Target, a bacterial DUF397 domain-containing protein: MADHKHNHSADEVKTATIAETDNFMIWTAEDGEGETTYNLELGNVTLHFFKEEWDEFLKLVRSIKK

Starting antibody Fv: VH: QVQLVQSGAEVKKPGSSVKVSCKASGGSVSSYYISWVRQAPGQGLEWMGWINLRVGIKNYAQKFQGRVIITADESSNTAYMELNSLKSEDTAVYYCAKEDYPVIFGLYVYLGRGFDIWGQGTMVTVSS VL: DIVLTQTPLSLPVSLGDQASISCRSSQSHLLSNGNTVVHWYLQKPGQSPKLLIYKNSNRASGVPDRFSGSGSGTDFTLKISRVEAEDLGVYFCSQVGRQILSTFGAGTKLELK

Computed backbone of the complex, before any changes:
């Protein structure tokens, strides 16, 4: 496991909106160490995913049957 | 009980920078969203930005983008706000404030519970 | 950016009066159930703000039940059923917008007539 010291992340975090609907949004935050957090914003609630959890969530979404 | 204790008042010249500290006690600074809010004399509250150290993310109000840097240091249990290129209109009391968040099955979740603990405020005066 | 408009800016009262403070958000649409997150704070003279109501209607710890919050969509109200001397000060509403970006209303000063 890489040693990530969040308390010394003095670098600016780069944010970007990568998807949105009228009420839902997915935005990313990339820290100075190149790690990306995926933020699922459902109105007033936001879930923060690291990459591994995000990939599993996407796997779930892609498995939706019509 | 959680407390946020801020650094002392500062007098600055235009064009300089200020860095205000906010030390947490009774809790870990990484367990919160730490926001910075300022209040010019006789005026209302102006939100500046936040940091969540544990998640490793932060965001700023558009007005302060490019001038403010919010950081935190887990070893000292302290959050910081640095404001650059100071102008006379930056004269204000600067507050830090916390917002809790749960961890649910390893996910950090923002629930929007409001700023329940505030620091005592730090007066920053910008004058020539 | 979200703009929160508070009315009135000054609210003179006598002790024992009922008081009502309004907060209107410039952001007009959310989920079909109309849930927006608005918080209310009281700042007494010389003090830091203190949380009164969170998520529209929930009283923070230690806040008396004479305070109540309501509203949905873009319109929110803080009510005080019987104003006491300790309730005097400036009331601020706040809202969390997209990407967890907060904003405050301009404040309503609750003061004696």
């Amino acid at each position: 496991m890489a040693d990530h010291k969040h308390n010394h992340s003095a670098d600016e975090v780069k944010t970007a909106t990568i998807a949105e609907t009228d009420n839902f949004m997915i935005w990313t935050a990339e820290d100075g160490e190149g790690e990306t957090t995926y933020n699922l914003e459902l109105g007033n609630v936001t879930l923060h995913f690291f990459k591994e959890e995000w990939d599993e969530f996407l796997k779930l979404v892609r498995s939706i049957k019509k | 009980q959680v407390q946020l204790v801020q650094s002392g008042a500062e007098v600055k010249k235009p064009g300089s920078s200020v860095k205000v500290s906010c030390k947490a006690s009774g809790g870990s600074v990484s367990s919160y969203y730490i926001s910075w809010v300022r209040q010019a004399p006789g005026q209302g509250l102006e939100w500046m930005g936040w940091i969540n150290l544990r998640v490793g993310i932060k965001n700023y109000a558009q007005k302060f983008q490019g001038r403010v840097i919010i950081t935190a240091d887990e070893s000292s249990n302290t959050a910081y706000m640095e404001l650059n290129s100071l102008k006379s209109e930056d004269t204000a009391v600067y507050y830090c404030a916390k917002e809790d968040y749960p961890v649910i099955f390893g996910l950090y979740v923002y629930l929007g519970r409001g700023f329940d603990i505030w620091g005592q405020g730090t007066m920053v005066t910008v004058s020539s | 950016d979200i703009v929160l408009t508070q009315t009135p800016l000054s609210l003179p009262v006598s002790l024992g009066d009922q008081a009502s403070i309004s907060c209107r958000s410039s952001q007009s649409h959310l989920l079909s159930n109309g849930n927006t997150v608005v918080h209310w704070y009281l700042q007494k003279p010389g003090q830091s703000p203190k949380l009164l109501i969170y998520k529209n209607s929930n009283r923070a710890s230690g806040v008396p039940d004479r305070f109540s919050g309501s509203g949905s969509g873009t319109d929110f109200t803080l009510k005080i059923s019987r104003v006491e001397a300790e309730d005097l000060g400036v009331y601020f509403c706040s809202q969390v917008g997209r990407q967890i970006l907060s904003t405050f209303g301009a404040g309503t000063k609750l003061e004696l007539k």

The site lay mostly on the target's strands. VH Y108 and Y110 in CDR-H3 paired backbone to backbone with target H48 and T46, CDR-H2 reached from H48 to D11, and CDR-L3 covered E20, M25 and W27. Binder residues are marked VH or VL and numbered sequentially along each chain; unmarked residues are the target's. All structures and binding outcomes were computed, and none was measured. The parent was always the best design so far.

The first variant changed VH I to P at position 57 (CDR-H2) and L to M at 111 (CDR-H3). VH I57 had rested against A29, T37 and H48, and VH L111 against V45. Predicted engagement faded sharply. Methionine kept V45, but proline held only T37, and VH Y108 lost F50. Proline's short, rigid ring may have fitted poorly, though neither replacement was tested alone.

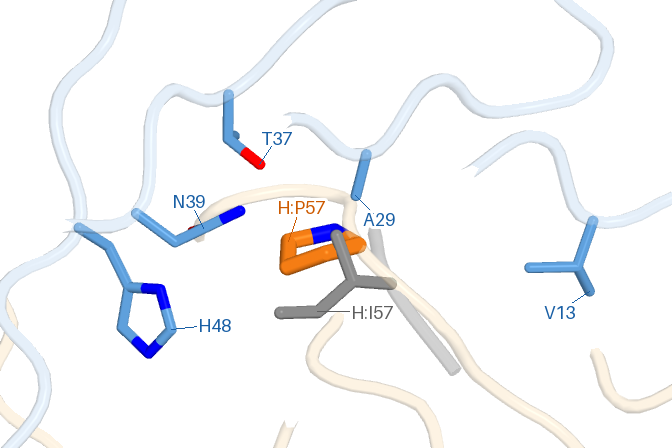
VH I to P at position 57 near A29, T37 and H48, with the old side chain gray, the new one orange and target residues blue. Here and below, any dashes link polar atoms that lie close in one sampled model; only those that persist from model to model count as bonds in the text.

Next came VH G to H at position 106, a CDR-H3 residue that grazed E53. With histidine in place, the binder was predicted to bind worse. Histidine found no lasting contact, although VH K58, Y60 and I69 gained interactions with D11. The loop may have needed glycine's small size or flexibility.

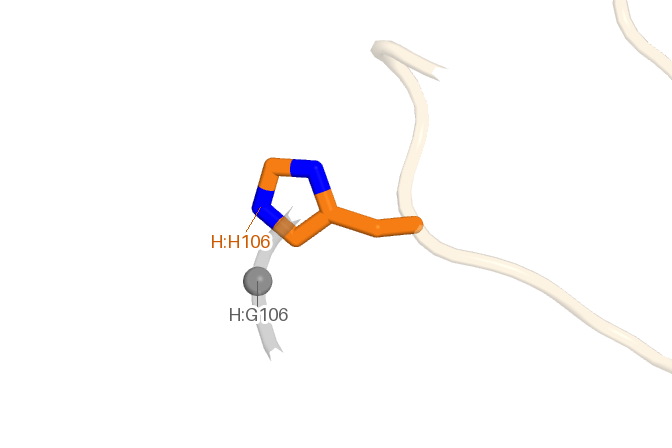
VH G to H at position 106, with the old binder laid onto the new pose and no target residue close enough to draw.

In CDR-L3, VL I to Y at position 100 replaced a side chain lying against W27 and T46. This lowered predicted binding. Tyrosine kept both, hydrogen-bonded to T46 and reached H48, which VH I57 lost. The larger ring perhaps crowded its neighbors, offsetting the added contacts.

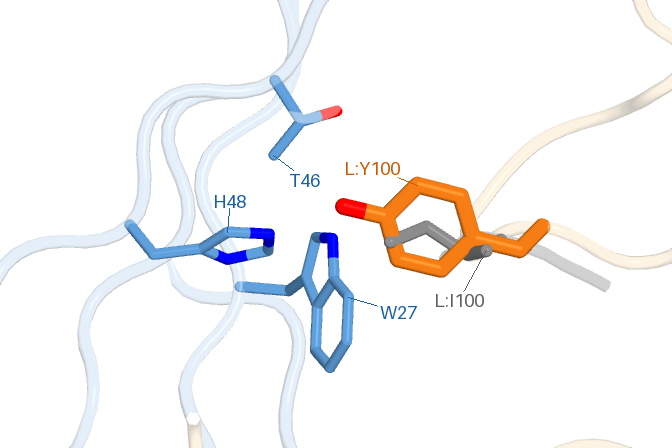
VL I to Y at position 100, with W27, T46 and H48.

VH R to K at position 54 altered a CDR-H2 residue that just brushed F50. The variant was predicted to bind tighter and became the parent. Lysine stayed equally peripheral, while VH K58 gained a salt bridge to D11, VH Y60 hydrogen-bonded to it, and VH I57 left H48. Similar D11 contacts had accompanied the loss at VH 106, so they were an incomplete explanation.

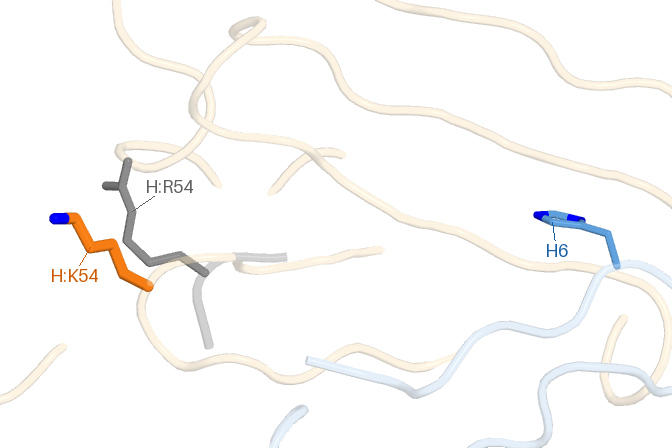
VH R to K at position 54, with target H6.

VH L to V at position 53 (CDR-H2) was paired with VL Q to K at 99 (CDR-L3). The leucine had no regular partner; the glutamine hydrogen-bonded to T15 and T17, leaned on W27 and bonded through its backbone to E41. Recognition was expected to improve, and both were carried forward. Valine made no steady contact, while lysine gave up T17, kept the rest and lay along T15. Its long, positive side chain may have suited this acidic target, but the credit could not be divided.

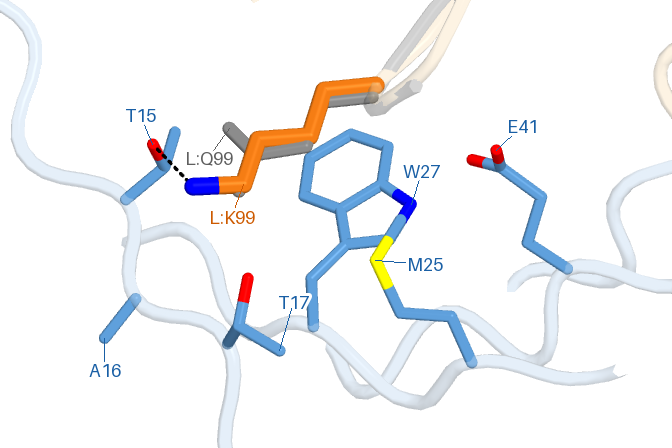
VL Q to K at position 99, with T15, T17, W27 and E41.

The next variant combined VH K to N at position 54, VH Y to F at 110 and VL G to S at 97 (CDR-L3). VH K54 and VL G97 had skimmed F50 and E41, respectively, while VH Y110 paired with and lay against T46. The prediction was a probable wash, and the parent stayed. All three positions kept their contacts, suggesting that the tyrosine hydroxyl was dispensable.

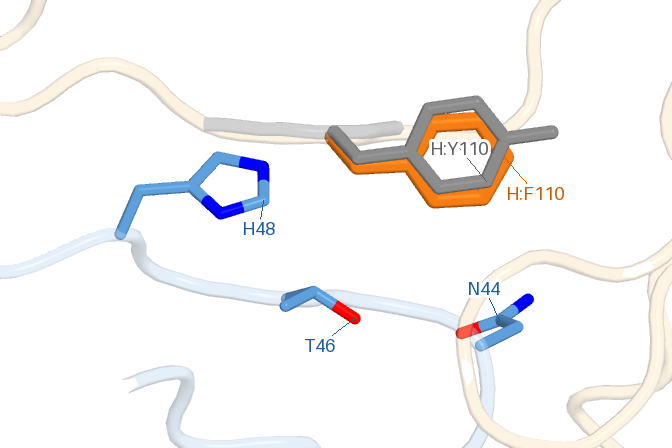
VH Y to F at position 110, with N44, T46 and H48.

VH I to M at position 57 came with VH L to N at 107 (CDR-H3) and VL G to R at 97. The old residues had contacted A29 and T37, F49 and E53, and, faintly, E41. Modelled engagement fell steeply. No reliable pose emerged, so new contacts could not be read. A polar residue against F49 or a bulky arginine in place of glycine could each have disrupted the fit.

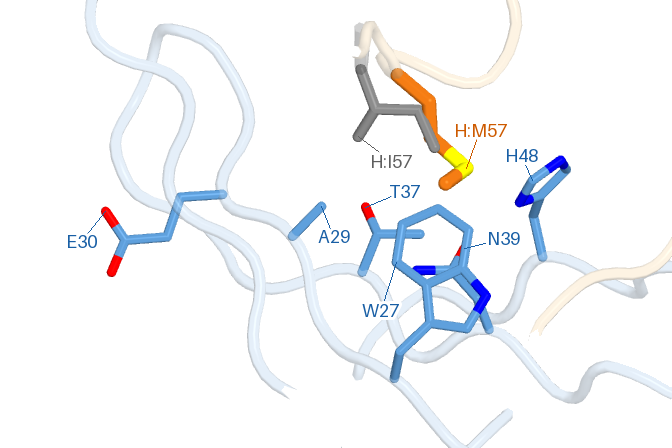
VH I to M at position 57, with the variant laid onto the earlier design's pose near W27, A29 and T37.

Within CDR-H3, VH Y to F at position 101, P to A at 102 and R to N at 113 replaced residues with no consistent target contact. With these, the binder was predicted to bind better, and the variant became the parent. The new side chains also stayed off the target, but VH V109 gained L47 as VH L111 lost V45. Together they may have let the loop settle differently along the strand.

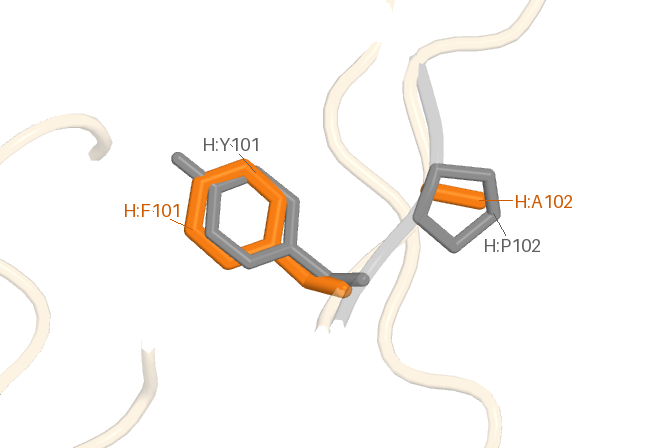
VH Y to F at position 101 and P to A at 102, with no target residue close enough to draw.

VL H to F at position 29 (CDR-L1) accompanied VL K to P at 99. The histidine had grazed N23, and the lysine had engaged T15, W27 and E41. The pair greatly lowered predicted binding. Phenylalanine only brushed D22 and N23. Proline kept W27 but lost T15 and the backbone bond to E41, which VL I100 took up. Lacking both a backbone NH and a polar tip, proline was the likelier cause.

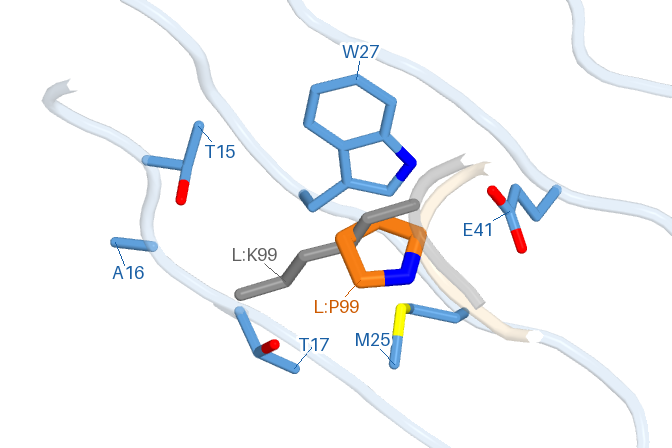
VL K to P at position 99, with T15, W27 and E41.

VH L to G at position 107 and Y to W at 108 changed neighbors that had covered F49 and E53, and H48 and F50, respectively. The variant was predicted to bind far more weakly than the parent. Glycine lost both partners, tryptophan kept F50 and the backbone bond but no longer lay against H48, and VH V109 left L47. Reduced hydrophobic cover along this strand probably contributed.

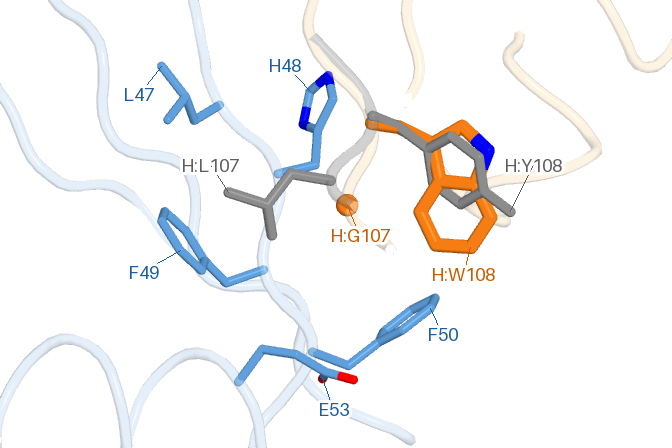
VH L to G at position 107 and Y to W at 108, with L47, H48, F49, F50 and E53.

Then came VH W to I at position 50 (CDR-H2), VL V to H at 37 (CDR-L1) and VL K to L at 55 (CDR-L2). The tryptophan had lightly touched W27; the valine sat against N44, which the lysine skimmed. Recognition was expected to deteriorate. Isoleucine lost W27, histidine loosened from N44 and leucine moved against it. Contacts shifted in other loops too, leaving no single clear cause.

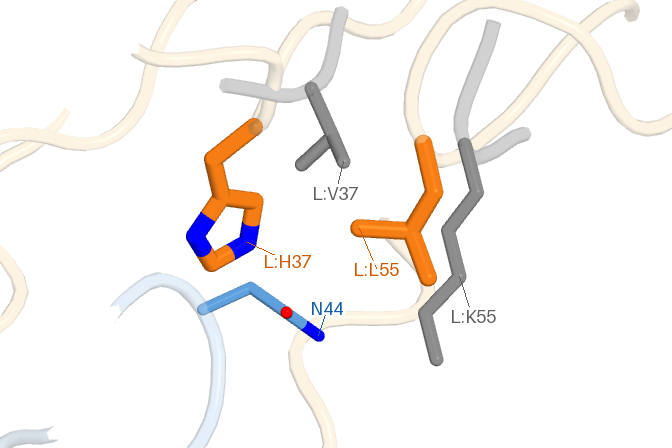
VL V to H at position 37 and K to L at 55, with N44.

VH V to I at position 55 lengthened a CDR-H2 side chain resting on H48. It was a probable wash in the prediction and was not kept. Isoleucine held H48 and added F50, so the extra methyl group apparently fitted without contributing much.

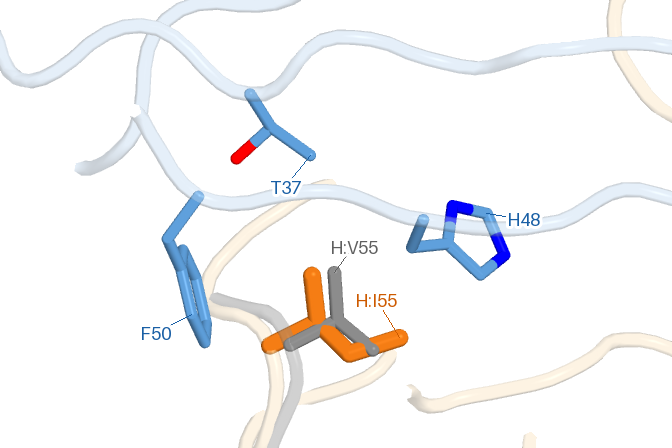
VH V to I at position 55, with T37, H48 and F50.

VL L to V at position 30 shortened a CDR-L1 residue in glancing contact with N23. Predicted engagement remained steady, and the parent was retained. Valine touched N23 just as lightly, consistent with a tolerant position at the rim.

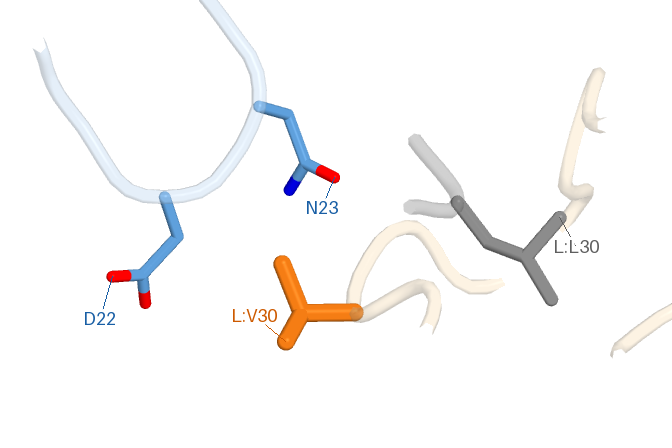
VL L to V at position 30 near D22 and N23, with the old binder laid onto the new pose.

VH V to Q at position 109 joined VL N to T at 35 (CDR-L1) and VL R to I at 98 (CDR-L3). The valine had met L47, the asparagine had brushed N44, and the arginine had lain on M25 and formed a salt bridge with E20. This binder was expected to bind much worse. Threonine still brushed N44 and isoleucine kept M25, but the salt bridge vanished, glutamine only skimmed the strand, and VH L107 lost E53. Both the missing charge and the lost hydrophobic contact could have mattered.

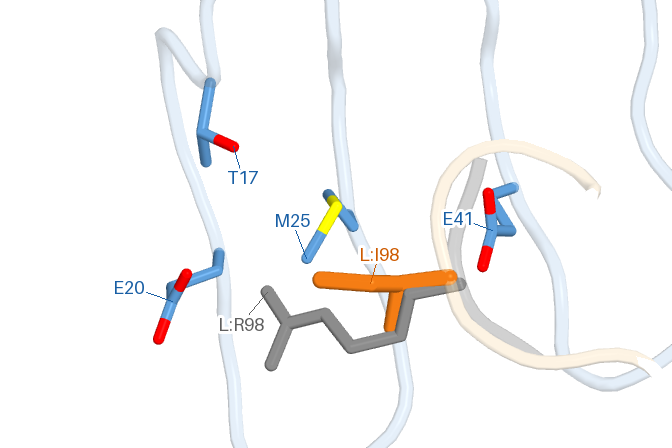
VL R to I at position 98, with T17, E20, M25 and E41.

VL I to G at position 100 removed the side chain lying against W27 and T46. Predicted binding held steady, and the parent stayed. Glycine made no lasting contact, while VH I57 moved onto W27, perhaps compensating. Given the earlier tyrosine result, this position seemed to tolerate empty space better than added bulk.

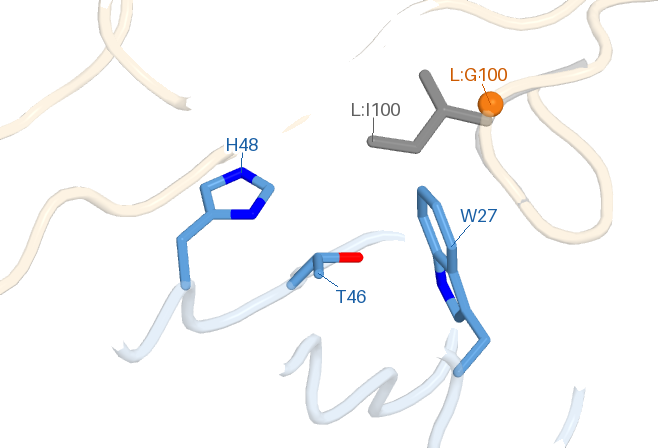
VL I to G at position 100, with W27, T46 and H48.

VH Y to R at position 33 (CDR-H1) was combined with VH G to E at 106 and G to T at 112 (CDR-H3). The tyrosine had hydrogen-bonded to H48, and the glycines had grazed E53 and N44, respectively. The variant was predicted to bind far more weakly. Its placement on the target was too uncertain to assign contacts. Losing the H48 bond, restricting the loop or putting an acid near E53 might each have contributed.

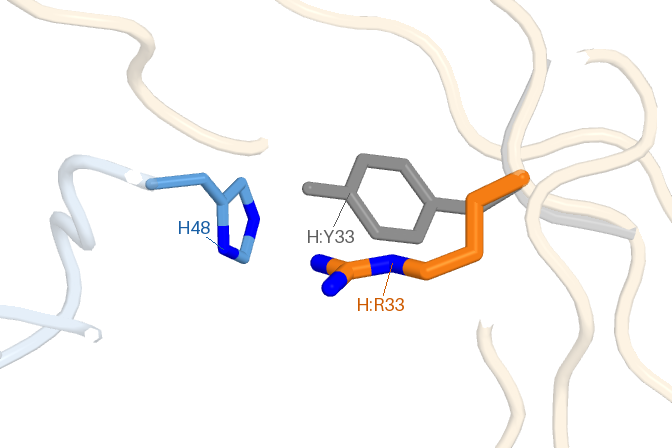
VH Y to R at position 33 near H48, with the variant laid onto the earlier design's pose.

The best design carried VH L to V at position 53, R to K at 54, Y to F at 101, P to A at 102 and R to N at 113, plus VL Q to K at 99. It had a confidently modelled interface and was predicted to bind far better than the start.

Final design: VH: QVQLVQSGAEVKKPGSSVKVSCKASGGSVSSYYISWVRQAPGQGLEWMGWINVKVGIKNYAQKFQGRVIITADESSNTAYMELNSLKSEDTAVYYCAKEDFAVIFGLYVYLGNGFDIWGQGTMVTVSS VL: DIVLTQTPLSLPVSLGDQASISCRSSQSHLLSNGNTVVHWYLQKPGQSPKLLIYKNSNRASGVPDRFSGSGSGTDFTLKISRVEAEDLGVYFCSQVGRKILSTFGAGTKLELK

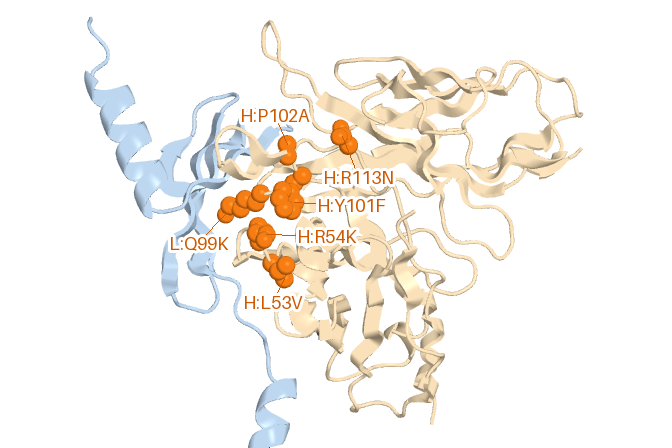
The whole final complex, with the target pale blue, the binder pale orange and side chains that differ from the start as orange spheres.

Overall, the predictions favored a CDR-H3 paired by its backbone with T46 and H48, with hydrophobic side chains at VH 107 and 109 against F49 and L47, tyrosine at VH 108 and either tyrosine or phenylalanine at VH 110. Around it, the favored design placed VH Y33 and a branched aliphatic residue at VH 55 against H48, and VH I57 against A29 and T37. Positive side chains met the target's acids, VH K58 at D11 and VL R98 at E20, while VL K99 bridged T15, W27 and E41. Most retained replacements lay outside direct contact and left this core intact.

The predictions argued against histidine at VH 106 and tyrosine at VL 100. Less certainly, since these came in combinations, they also disfavored proline at VH 57 or VL 99, polar residues at VH 107 or 109, glycine at VH 107, and loss of the charge at VL 98.